The starting design is a 66-residue minibinder against a DUF402 domain-containing protein from an Acholeplasmataceae bacterium. All structures and binding outcomes here are computed predictions, not experimental measurements.

Target sequence: MLERSEEMEKLDIISFKHDGELHRVWKNVYKVFGSDDLVVIVNDKVDVIDGDGHKWKTKEPAICYFFRHYWFNIICMIRDDGIYYYCNLSSPFIIDQEGLKYIDYDLDVKLYPDGEVLILDRDEYDFNIKDMNYSEEIVEIIRSNLNILLDFIKEKQEPFAAEVVYKWYDYFLTESKKPEENK

Starting binder sequence: MKLTKESKERIKKAAIEELGWTEEELHQIEWLLIFFQIRVKRAGEDLDEDEFVEKFLEFLEDYKRR

Here is the predicted structure of the unmutated complex.
Amino acid sequence: MLERSEEMEKLDIISFKHDGELHRVWKNVYKVFGSDDLVVIVNDKVDVIDGDGHKWKTKEPAICYFFRHYWFNIICMIRDDGIYYYCNLSSPFIIDQEGLKYIDYDLDVKLYPDGEVLILDRDEYDFNIKDMNYSEEIVEIIRSNLNILLDFIKEKQEPFAAEVVYKWYDYFLTESKKPEENK
Amino acid sequence: MKLTKESKERIKKAAIEELGWTEEELHQIEWLLIFFQIRVKRAGEDLDEDEFVEKFLEFLEDYKRR
Repeated sequence: MLERSEEMEKLDIISFKHDGELHRVWKNVYKVFGSDDLVVIVNDKVDVIDGDGHKWKTKEPAICYFFRHYWFNIICMIRDDGIYYYCNLSSPFIIDQEGLKYIDYDLDVKLYPDGEVLILDRDEYDFNIKDMNYSEEIVEIIRSNLNILLDFIKEKQEPFAAEVVYKWYDYFLTESKKPEENK
Repeated sequence: MKLTKESKERIKKAAIEELGWTEEELHQIEWLLIFFQIRVKRAGEDLDEDEFVEKFLEFLEDYKRR
């Protein structure tokens, strides 16, 4: 039995491209749940470093789902008019001393609050297959998992029903109001 | 590091026979190898192929335990 952390653990999220180059870093995000199959992370107003060195700060809260057995991760952004889902086709994650790590595989799926679904960055994916020499196995796994992700969306599997996203954010806000002093 | 076909087969065999991986899990070796290659490159380690394979098998063993 896995349990929620009573004290939210801070870590970084670090993504790479297939050639080993840094893609993006989210600094000081909060892990709110972990199991053998799933890690849930909350970030709000965190520093981001892109692979080209550009630095910026997130503006909206995000609930992030990372899976051990699926080749996608799901970023649930909470905005005034609902939840926007940004789903990245990716490797599964690992966690080590530097943080949570995954390999980004270019393709994205965006789900809007009104139910519209867009598949993005197909040109980048097609280019990178050749430029970074993705194996046939990886290409097949990405194709298969794109279909699995679309089925998750269609069936409203977690986190695509908004209730769970808001519950994670409420949990985060409650735990963030407990006294925690910097050392 | 680019691994020979022989080394890749050695890794798959050891994963099943020594580390308890299943055939269904073998597809994970490819992406984990890429990730391990990233780690070695960023650490600046000079490994020959045998050293690389041995350390990667340790990495796979640790991954399986998680």

The binder meets the target mainly through its second helix. At one end, its His27 rests on target Ile141, and its Glu30 hydrogen-bonds to target Ser135. In the middle, binder Trp31, Ile34, Phe35 and Ile38 cover a largely nonpolar surface that includes target Phe16, Trp71, Pro92, Ile94 and Ile103. At the far end, binder Arg39 forms a salt bridge with target Asp96, and binder Arg42 leans on target Phe16.

## Variant 1

Leu32Arg + Ile34Phe ranks far lower than the starting design. Binder Leu32 originally grazes target Ile94, while Ile34 fits against target His18 and Ile103. The variant cannot be placed on the target with confidence, so its contacts are unknown. The ring may crowd the interface, or the charge may disturb nonpolar packing, but the two changes cannot be separated.

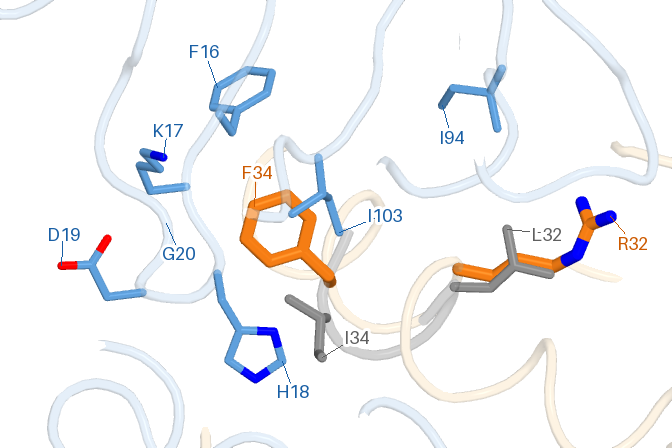
Leu32Arg + Ile34Phe near target His18, Ile94 and Ile103, with old side chains in gray, new ones in orange and target residues in blue. Here and below, any dashes link polar atoms that lie close in one sampled model; the description keeps to bonds found in a majority of the models.

## Variant 2

Phe59Arg is expected to reduce affinity. Phe59, on the binder's third helix, only brushes target Ile94, and arginine makes no consistent target contact. So small a loss explains little; the ring may also support the binder's own fold.

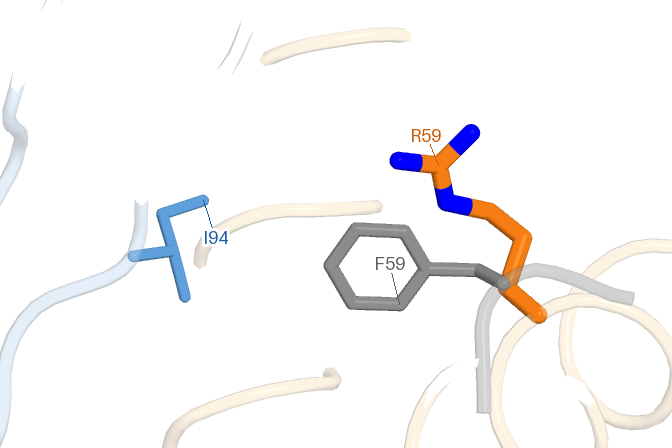
Phe59Arg with target Ile94.

## Variant 3

Arg39Tyr leaves the ranking about where it was. The salt bridge to target Asp96 gives way to a hydrogen bond, and the tyrosine lies against both Asp96 and Ile94. Binder Arg42 loses touch with target Phe16. The new contacts may roughly offset the old ones, and the starting design remains the running best.

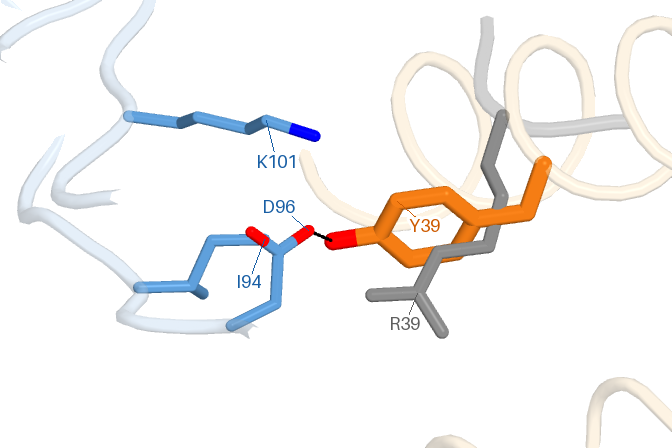
Arg39Tyr with target Ile94, Asp96 and Lys101.

## Variant 4

The calculation disfavors Leu32Trp + Tyr63Ser. Tryptophan turns the binder's faint contact with target Ile94 into a fuller one. On the third helix, serine gives up the light touch of Tyr63 on target Arg68 and Ile94. Binder Phe35 and Arg42 also come away from target Phe16. Either change could be responsible for the decline.

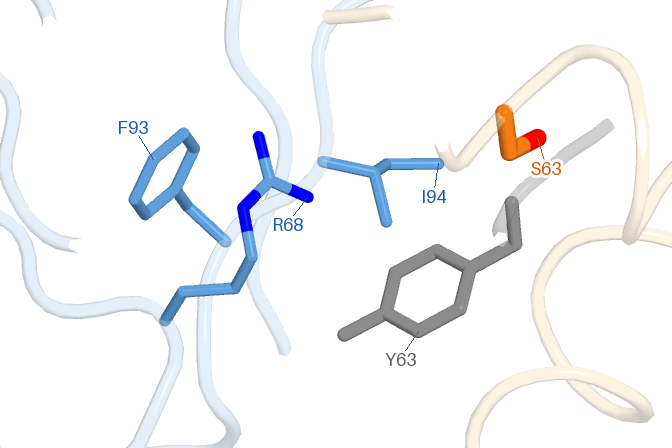
Tyr63Ser with target Arg68, Phe93 and Ile94.

## Variant 5

Arg39Glu is about neutral in the calculation. The reversed charge sits near the target's acidic Asp96 and Glu98 but finds a salt bridge with its Lys101. Elsewhere, binder His27 reaches target Trp71 and binder Arg42 leaves target Phe16. With both charges on offer, this patch seems able to accommodate quite different side chains. The change is not kept.

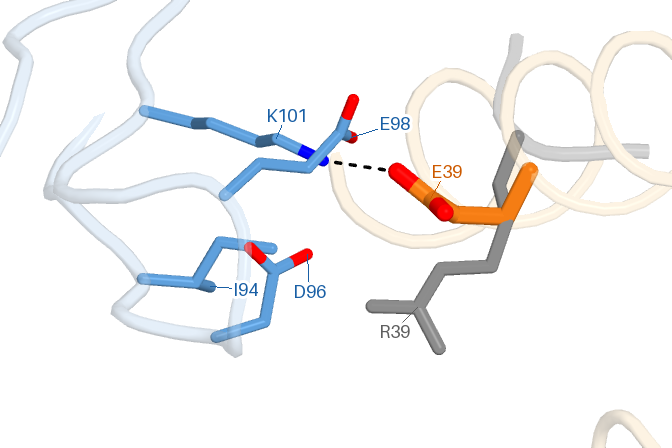
Arg39Glu with target Asp96, Glu98 and Lys101.

## Variant 6

With Lys41Gln, predicted affinity is essentially unchanged. Binder Lys41 only just reaches target Glu21, and glutamine has no regular partner on the target. This peripheral charge appears to contribute little, and the running best stands.

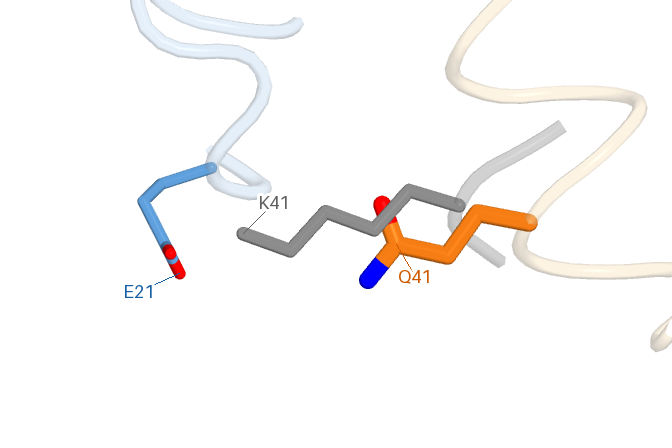
Lys41Gln with target Glu21.

## Variant 7

Ile38Phe ranks level with the running best. Isoleucine touches target Phe16 and Gly20; the larger ring keeps Phe16 and extends to Leu22, Glu98 and Lys101. Binder Ile34 picks up target Phe16 and Gly20, and binder His27 gains target Trp71. However, binder Trp31 loses target Ile94, and binder Arg42 loses target Phe16. The bulk seems to redistribute the packing without improving it, and isoleucine stays.

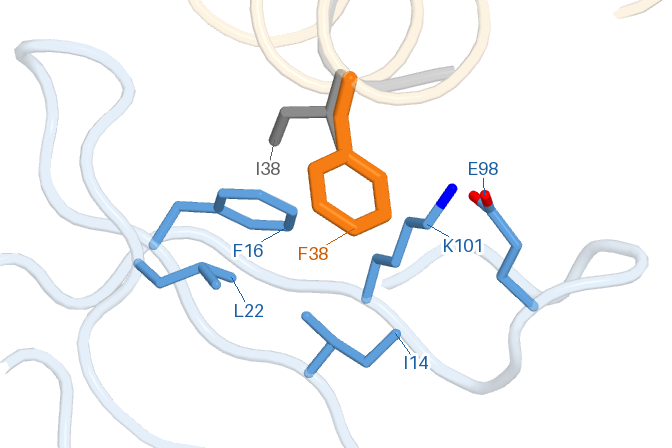
Ile38Phe with target Phe16, Leu22, Glu98 and Lys101, the old binder overlaid on the new pose.

## Variant 8

Glu30Asn makes no appreciable difference to the ranking. Binder Glu30 hydrogen-bonds to target Ser135 and rests on Ile138, but lies close to the similarly charged Glu137. Asparagine instead hydrogen-bonds to Glu137. Binder Trp31, Ile34 and Phe35 lose contact with target Ser91, His18 and Phe16, respectively. Relief from repulsion may balance these losses, and the change is not adopted.

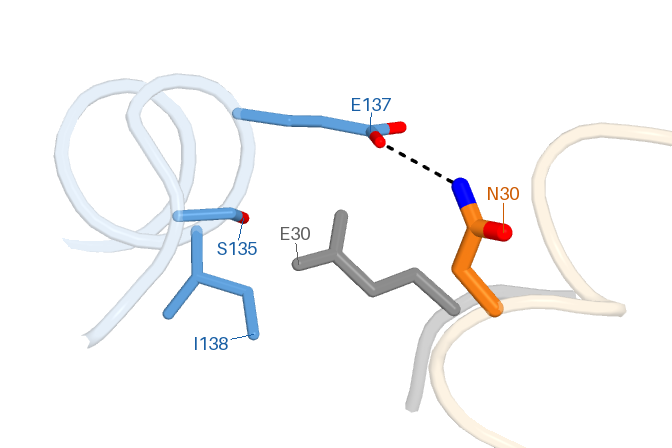
Glu30Asn with target Ser135, Glu137 and Ile138.

## Variant 9

Trp31Pro is disfavored by the calculation. The binder's tryptophan spans target Trp71, Ser91, Pro92 and Ile94, whereas proline reaches only Trp71. A new salt bridge from binder Lys12 to target Glu137 does not make up the difference. The lost ring surface is a likely cause, and proline may also distort the helix because it lacks a backbone NH.

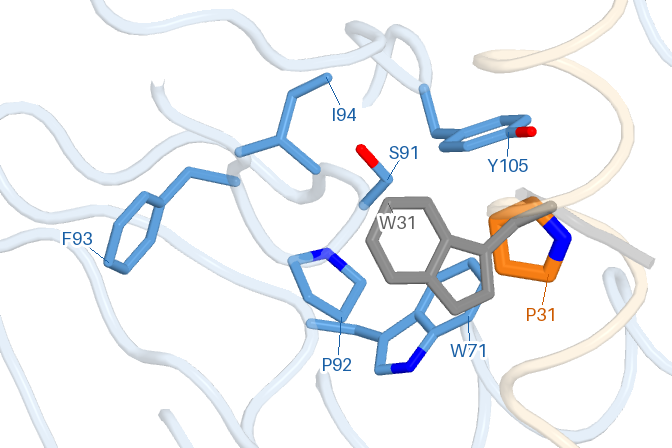
Trp31Pro with target Trp71, Ser91, Pro92 and Ile94.

## Variant 10

Glu30Met + Leu32Met ranks lower than the running best. Binder Met30 spreads over target Trp71, Glu137, Ile138 and Ile141 but cannot keep the hydrogen bond to Ser135. Met32 drops leucine's marginal contact with target Ile94. Binder Lys41 gains a hydrogen bond to the backbone of target Asp19, while binder Trp31 loses target Ser91. Wider contact does not guarantee a better prediction, though neither change can be singled out.

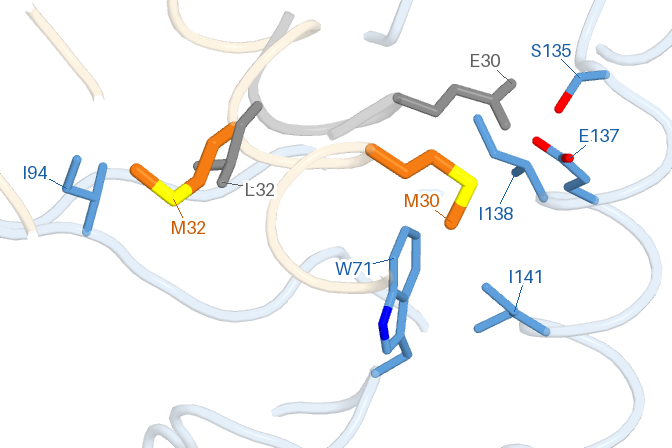
Glu30Met + Leu32Met with target Trp71, Ile94, Ser135, Glu137, Ile138 and Ile141.

## Variant 11

Tyr63Ala is predicted to reduce affinity. Alanine loses the tyrosine's glancing contacts with target Arg68 and Ile94. Together with the earlier serine variant, this suggests that a large side chain is useful here, perhaps covering the interface edge or bracing the binder's helices.

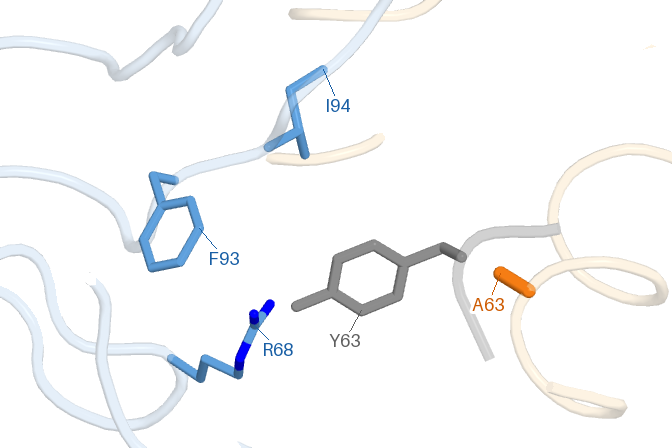
Tyr63Ala with target Arg68, Phe93 and Ile94.

## Variant 12

Arg42Phe ranks lower. Binder Arg42 lies against target Phe16, but the replacement ring settles beside Glu98. Other variants lose the Phe16 contact at no net cost, so the likelier problem is a nonpolar ring next to a carboxylate.

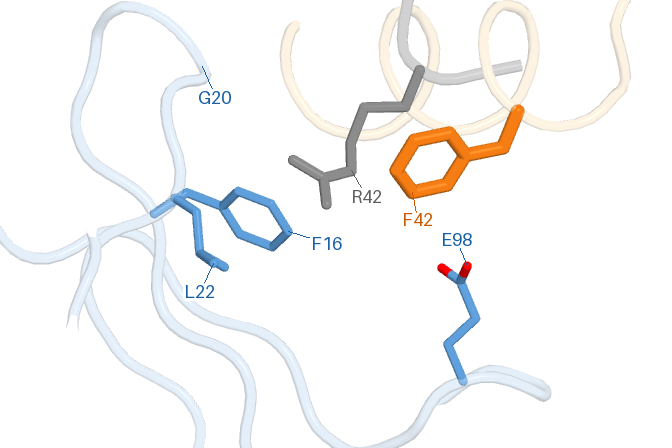
Arg42Phe with target Phe16 and Glu98.

## Variant 13

Arg42Lys is expected to enhance affinity. The side chain trades its contact with target Phe16 for a salt bridge with Glu98, and binder His27 gains target Trp71. Arginine carries the same charge but does not form this bridge in the starting model, so lysine's geometry may suit the site better. This variant becomes the running best.

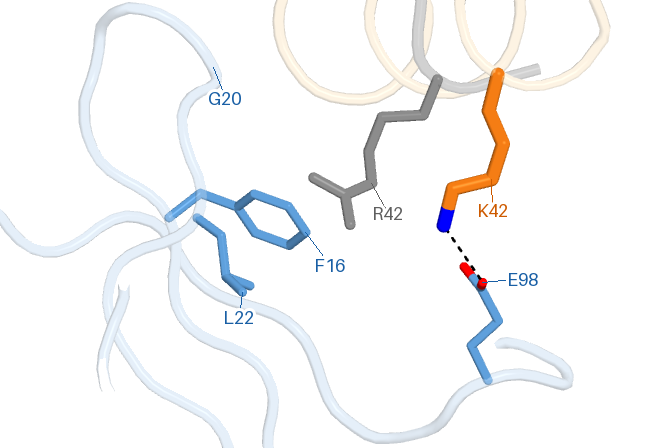
Arg42Lys with target Phe16 and Glu98.

## Variant 14

Phe35Leu, added to Arg42Lys, is strongly favored by the calculation. Leucine keeps the ring's contacts with target Phe16, Ile94, Lys101 and Ile103, giving up only Tyr102. Binder Phe59 now sits against target Ile94, and binder Glu30 meets target His18 and is no longer close to Glu137. The smaller side chain may let the whole binder seat more comfortably. The change is carried forward.

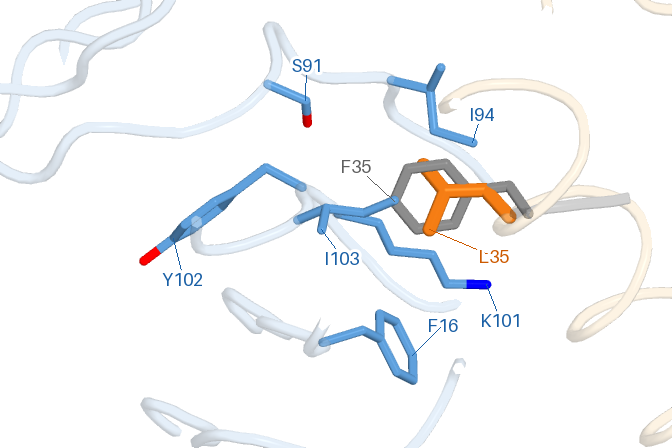
Phe35Leu with target Phe16, Ile94, Lys101, Tyr102 and Ile103.

## Variant 15

His27Lys + Arg65Asn ranks higher than the running best. Binder Lys27 retains histidine's contact with target Ile141 but not with Trp71. Position 65, on the third helix, has no lasting target contact before or after. These contacts do not explain the gain, and neither change is tested alone. Both join the running best.

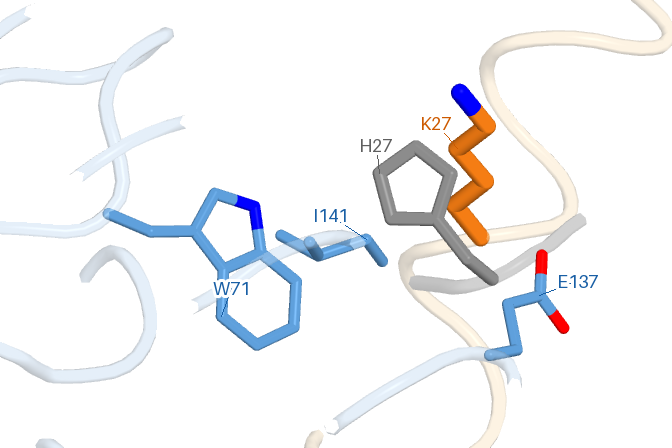
His27Lys with target Trp71, Glu137 and Ile141.

## Variant 16

Leu35Ile leaves expected affinity much the same. Isoleucine holds on to target Phe16, Lys101 and Ile103 while losing Ile94. A medium-sized aliphatic side chain seems to matter more than its exact branching. The running best keeps leucine.

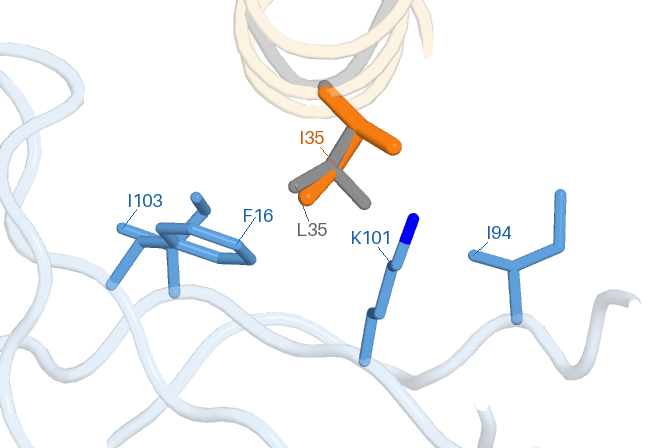
Leu35Ile with target Phe16, Ile94, Lys101 and Ile103.

## Variant 17

Ile38Leu + Lys42Tyr is expected to reduce affinity sharply. Binder Leu38 touches target Phe16 and Gly20, just as isoleucine does. Tyr42 loses lysine's packing and salt bridge with target Glu98 and finds no stable replacement. That points toward position 42, consistent with the phenylalanine result there, although a cost from Leu38 cannot be excluded. Neither change is kept.

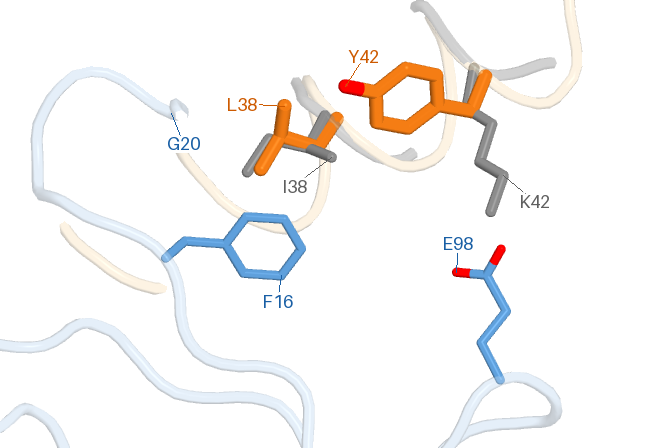
Ile38Leu + Lys42Tyr with target Phe16, Gly20 and Glu98.

## The resulting design

The best design overall is variant 15, carrying His27Lys + Phe35Leu + Arg42Lys + Arg65Asn. It ranks far higher than the start, and its interface is predicted with confidence.

Final binder sequence: MKLTKESKERIKKAAIEELGWTEEELKQIEWLLILFQIRVKKAGEDLDEDEFVEKFLEFLEDYKNR

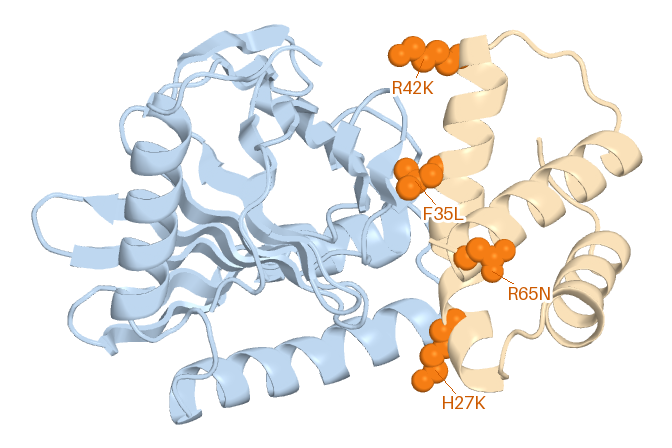
The final complex, with the target in pale blue, the binder in pale orange and side chains that differ from the start as orange spheres.

## What the target wants

The predictions favor a helix with a nonpolar central face. Binder Trp31 supplies a broad ring across target Trp71 and the stretch from Ser91 to Ile94. Position 35 does best with leucine or isoleucine against target Phe16, Lys101 and Ile103. Binder Ile34 covers target His18 and Ile103, and Ile38 covers target Phe16 and Gly20, with no advantage from a ring at 38. On the third helix, aromatic Phe59 and Tyr63 are worth retaining beside target Ile94.

At the edges, the calculation prefers lysine at binder position 42, paired with target Glu98. Position 39 accepts arginine, tyrosine or glutamate, each finding a polar partner, while position 30 accepts glutamate or asparagine as a hydrogen-bonding residue. Lys27, against target Ile141, is supported only in combination with Asn65.

The predictions argue against proline at 31, arginine at 59, small residues at 63 and aromatic rings at 42, and they favor removing the ring at 35. Replacements for Leu32 and Ile34 also call for caution, although they appear only in paired changes, all of which rank lower.